The binder covered a mostly helical face of a PucR family transcriptional regulator from Streptomyces. A strip of hydrophobic side chains ran along this face, bordered by glutamines, charged residues and loops with exposed backbone.

Target sequence: MSAVDEQAAAPTAPAAEDPIDVGTIEATIAAALRSGTSSMHAGEIVDLERMLRGHIALLLPSARQAAERLWRGGIDWHRRTARLDGIERQTRQGLGDSTFSGLVQVQLLARDCLWLLDEYTMRVAP

The starting design, a 64-residue minibinder: MSRRERRRRKKRLVRELARLIIERQGLPPGEAARLRRAARRIRQNPELDLDEGLQLVFEAFDAL

All structures and effects described here were computed, and none was measured by experiment.

The binder used its first and third helices to reach the target. From the first, L13, E16, L17 and L20 gathered around target F100, while R24 and Q25 met target Q90, Q93, Q105 and L108. From the third, L54 touched target F100, and F58, F61 and D62 surrounded target R111.

The first candidate, L to G at position 17, was expected to enhance affinity. The leucine had rested against target F100 and V104, which glycine hardly reached. Binder F58, however, traded its contact with target T37 for one with V104, and binder D51 gained a hydrogen bond to the backbone of target S38. Removing bulk may have let the helices settle more comfortably. This became the running best.

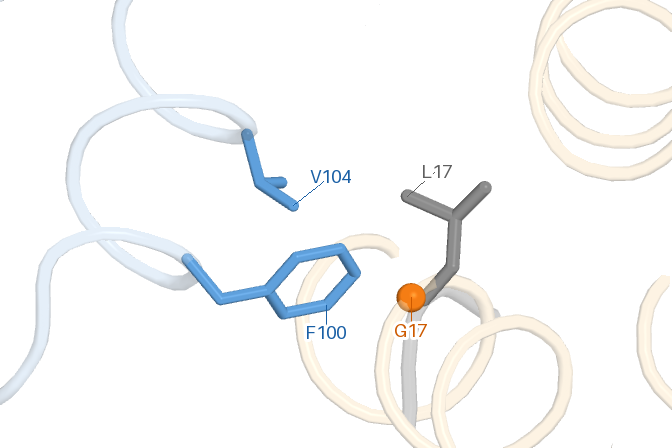
L to G at position 17 beside target F100 and V104, with the old side chain gray, the new one orange and target residues blue. Throughout, dashed lines are the polar contacts of just the one model drawn; only those that persist from model to model count as bonds in the text.

Combining R to Y at position 24, L to Q at position 50 and L to R at position 54 was expected to reduce affinity sharply. Binder R24 had hydrogen-bonded to target Q93, Q105 and the backbone of G94. Tyrosine kept the packing but made none of those bonds. Binder Q50 lost the leucine's contact with target S38, R54 still touched target F100, and the pose shifted. The missing bonds were a plausible cause, though the mutations were not separated.

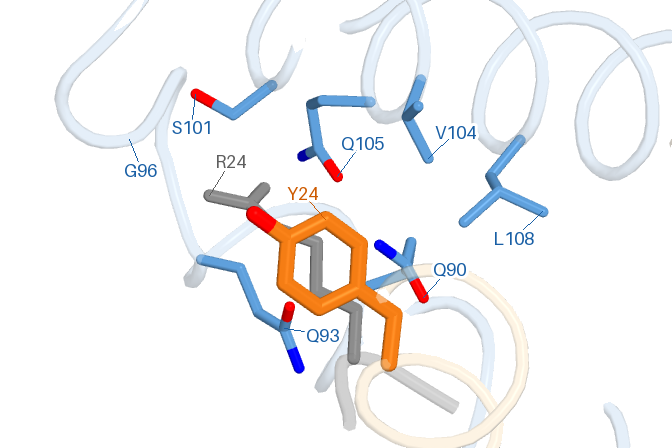
R to Y at position 24, near target Q93, Q105 and L108.

A large drop in affinity was also predicted for E to I at position 16, R to S at position 24 and F to Q at position 61. No reliable binding arrangement emerged, so the new contacts were unknown. Serine was probably too short to replace the arginine's bonds, and glutamine removed a ring that had covered target L108 and R111.

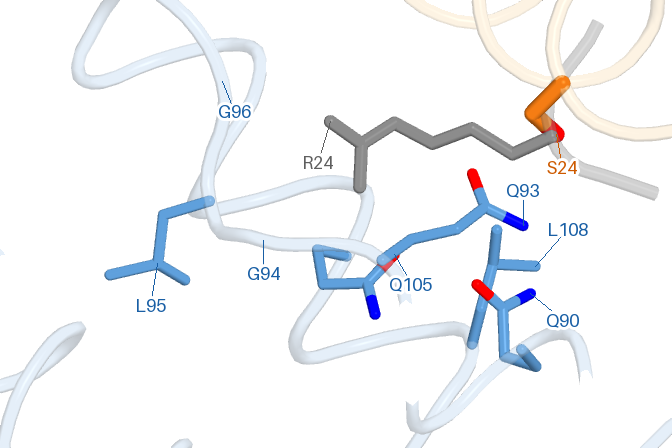
R to S at position 24, overlaid on the earlier design's pose, near target Q93, G94 and Q105.

On its own, D to H at position 62 was expected to reduce affinity. Histidine touched target L33 and R111 and hydrogen-bonded to Q107, but gave up the aspartate's salt bridge with R111. Binder F58 also lost contact with that arginine. The added contacts apparently did not make up for the charge pair.

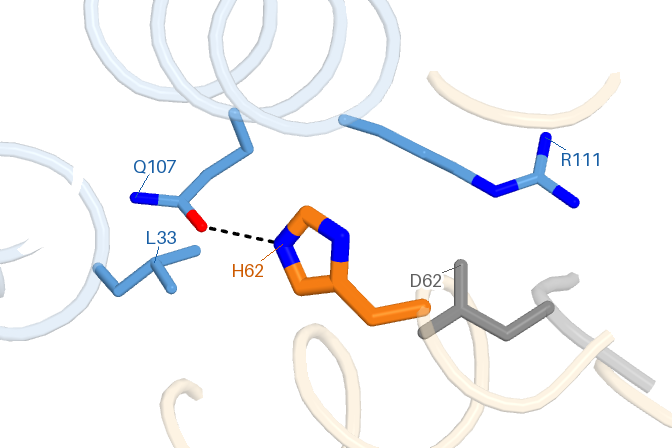
D to H at position 62, with target L33, Q107 and R111.

The next candidate carried L to E at position 20, Q to R at position 25 and I to V at position 42, and was expected to enhance affinity. Binder E20 left target F100 but kept its packing on S101 and V104, adding a hydrogen bond to S101. Where the glutamine had only leaned on target L108, binder R25 also hydrogen-bonded to Q90 and formed a salt bridge with D112, despite the positive R83 nearby. Binder R24 gained bonds to target Q93 and to the backbone of L95 and S101. Position 42, in the second helix, made no lasting contact with either side chain. The richer polar network probably explained the gain, though no single mutation could be credited. All three joined G17 in the running best.

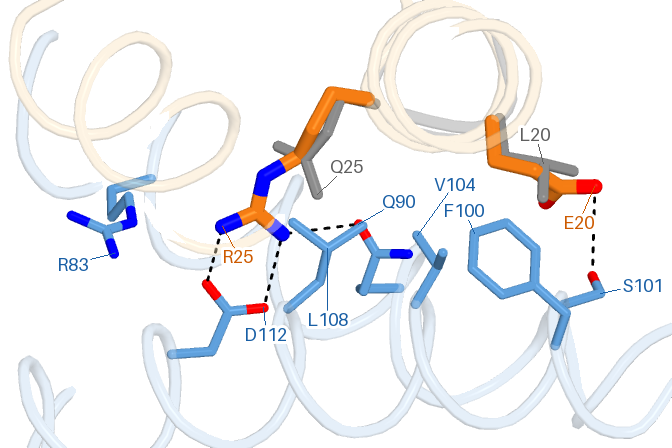
Q to R at position 25 and L to E at position 20, near target R83, Q90, S101 and D112.

With E to Y at position 16, E to S at position 20 and R to E at position 24, expected affinity fell steeply, and the binder could not be placed with confidence. Two of these mutations replaced side chains that had bonded to target S101, which may have dismantled the network there.

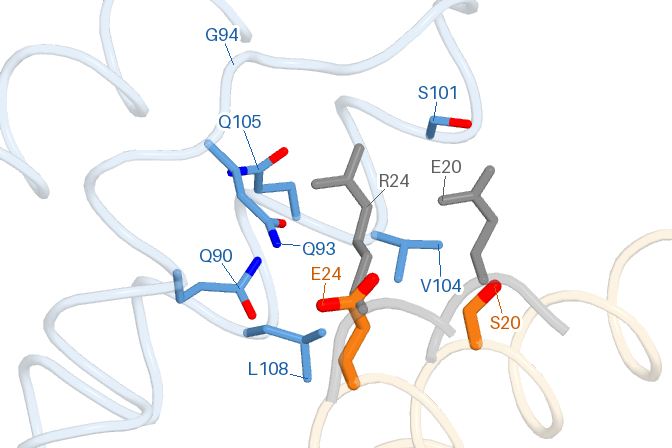
R to E at position 24 and E to S at position 20, near target Q93, S101 and Q105.

L to I at position 54 was expected to leave affinity about the same. Both side chains lay against target F100, suggesting that either branched hydrocarbon suited the ring. The running best kept its leucine.

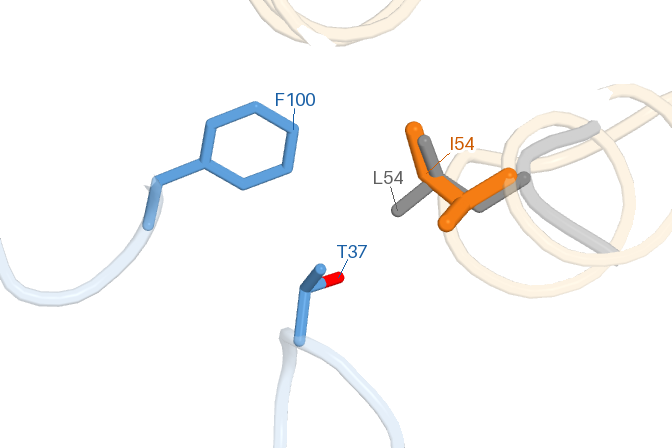
L to I at position 54, with target T37 and F100.

Together, L to A at position 13, E to Q at position 16 and Q25's replacement changed from R to F at position 25 were expected to reduce affinity greatly. The complex had no dependable geometry. Alanine offered less surface to target F100, and phenylalanine could supply neither the hydrogen bond to target Q90 nor the salt bridge with D112, so several losses may have added up.

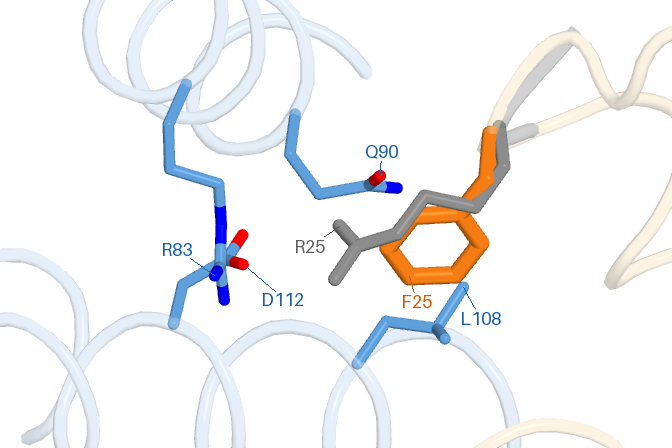
R to F at position 25, overlaid on the earlier design's pose, near target Q90, L108 and D112.

For G to H at position 17, R to T at position 24 and L to F at position 54, the prediction was again much weaker affinity, with an uncertain binding mode. Two larger side chains may have crowded target F100, while threonine probably lacked the reach for the arginine's bonds.

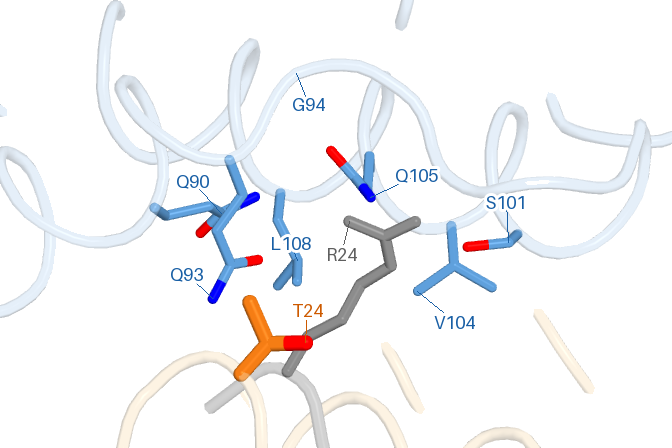
R to T at position 24, near target Q93, S101 and Q105.

Another candidate, with L to I at position 13, R to F at position 25 and D to N at position 62, was expected to reduce affinity severely and gave no trustworthy pose. It removed the binder's charged partners for both target D112 and R111, a likely but unseparated cause.

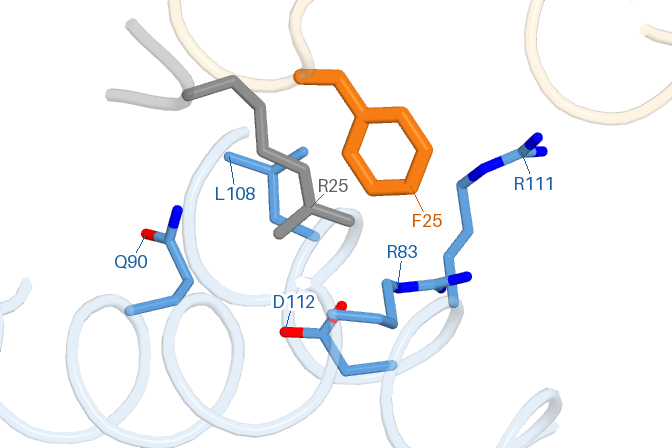
R to F at position 25, near target Q90, R111 and D112.

Tested alone, R to E at position 24 was expected to reduce affinity. Glutamate touched target L108 and hydrogen-bonded to Q90, but lost every bond to Q93, G94, L95, S101 and Q105. Arginine can donate several hydrogen bonds to backbone and side-chain oxygens, whereas a carboxylate only accepts them. That difference probably accounted for the decline.

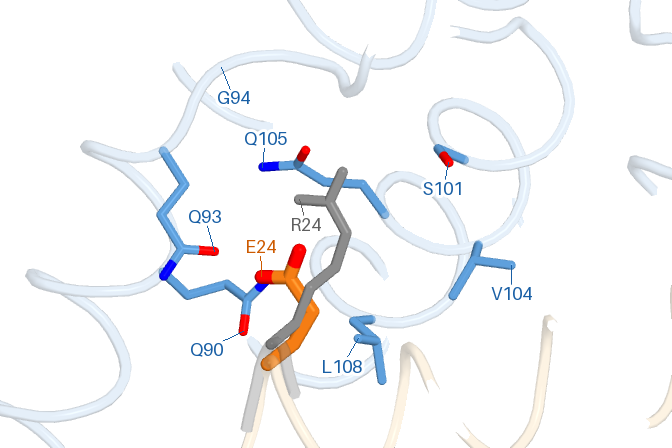
R to E at position 24, with target Q90, Q93, S101 and Q105.

Expected affinity hardly moved with E to M at position 16. Methionine lay on target F100 as glutamate had, so the contact seemed to need a side chain of that length more than a charge. The mutation was not kept.

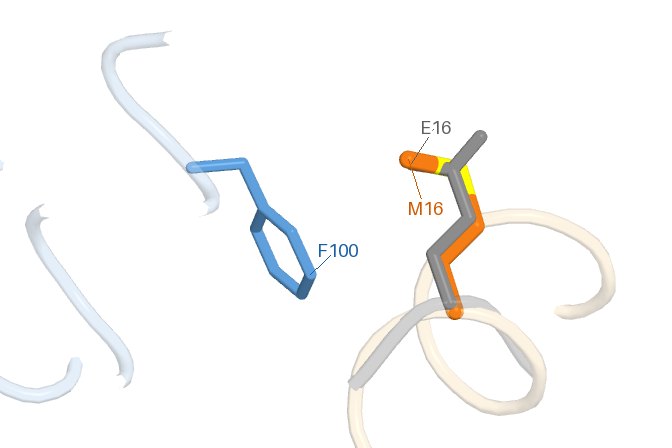
E to M at position 16, beside target F100.

E to Q at position 20 was likewise expected to have little effect on affinity. Glutamine preserved the hydrogen bond to target S101, although it lost contact with V104 and binder R24 lost its bond to the S101 backbone. The negative charge appeared dispensable, but E20 stayed in the running best.

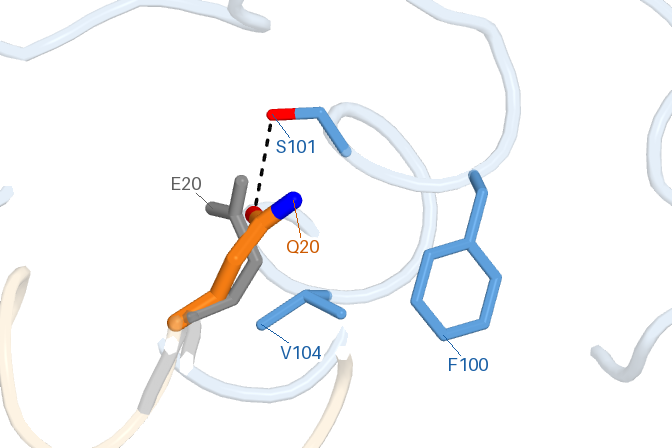
E to Q at position 20, with target F100, S101 and V104.

No clear change in affinity was expected from F to H at position 61. The smaller ring only grazed target L108 and R111, but binder F58 picked up contact with L108, perhaps compensating. The phenylalanine was retained.

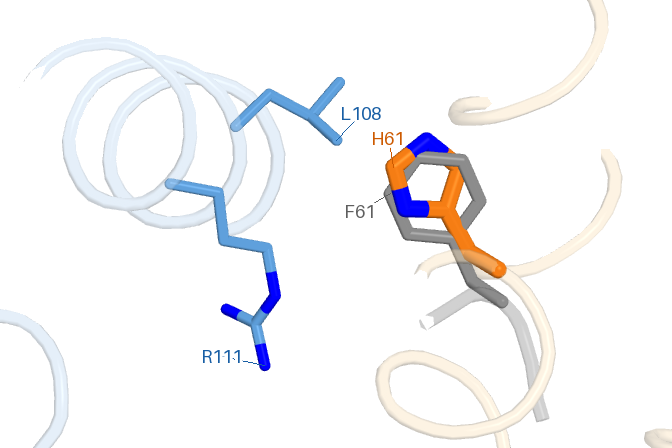
F to H at position 61, with target L108 and R111.

The combination of E to D at position 16, R to K at position 24 and D to N at position 51 was expected to reduce affinity. Binder D16 scarcely reached target F100, and N51 lost the aspartate's hydrogen bonds to target T37. Binder K24 kept the positive charge and bonds to target Q93 and S101, but not those to G94, L95 or Q105. Charge alone seemed unable to reproduce the arginine's network, though any of the three mutations could have contributed.

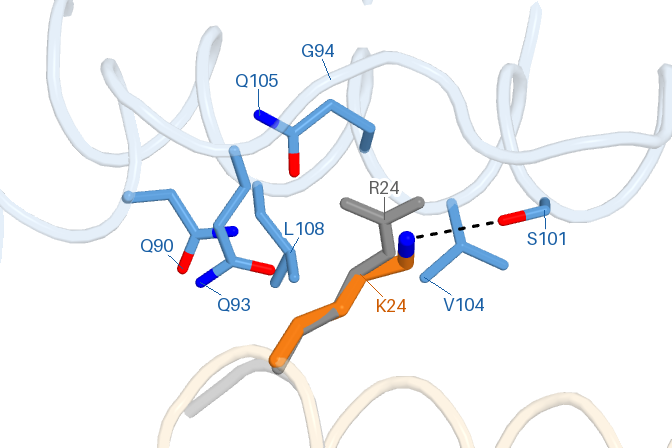
R to K at position 24, near target Q93, G94, S101 and Q105.

F to L at position 58 was expected to reduce affinity greatly. Leucine still touched target V104, Q107 and R111 and added L108, while binder R24 lost its bond to the backbone of target S101. These small differences did not explain so large a drop, although the flat ring may have fitted the site more closely.

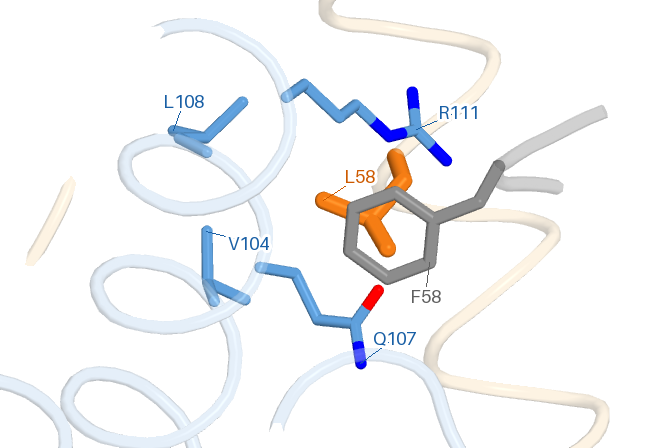
F to L at position 58, with target V104, Q107, L108 and R111.

The best design overall was therefore the fifth candidate, carrying G17, E20, R25 and V42. Its modelled interface was confident, and its predicted affinity was far better than that of the starting design.

Final sequence: MSRRERRRRKKRLVREGAREIIERRGLPPGEAARLRRAARRVRQNPELDLDEGLQLVFEAFDAL

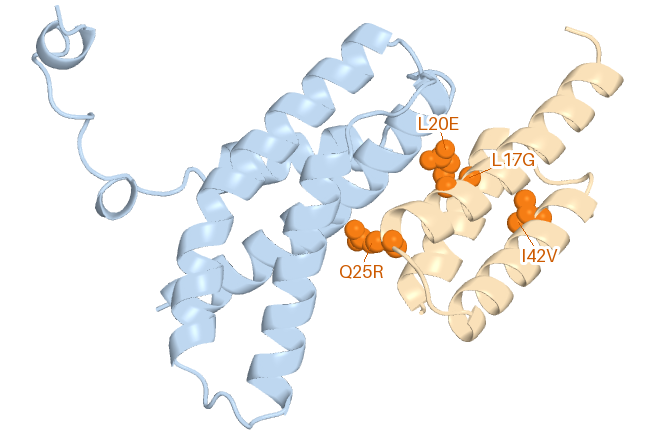
The final complex, with the target pale blue, the binder pale orange and side chains that differ from the start shown as orange spheres.

The predictions favored a binder with arginine at position 24, bonding to target Q93, S101, Q105 and the adjoining loop backbone, and phenylalanine at position 58, against target V104, Q107 and R111. They also favored aspartate at position 62 opposite target R111 and, on evidence from combined mutations only, arginine at position 25 opposite target D112. Around target F100 they preferred glycine to leucine at binder position 17, and accepted glutamate or methionine at 16 and leucine or isoleucine at 54. Position 20 took either glutamate or glutamine as a partner for target S101, and position 61 tolerated histidine. The changes to avoid were replacing binder R24, exchanging the ring at 58 for leucine, and giving up either salt bridge.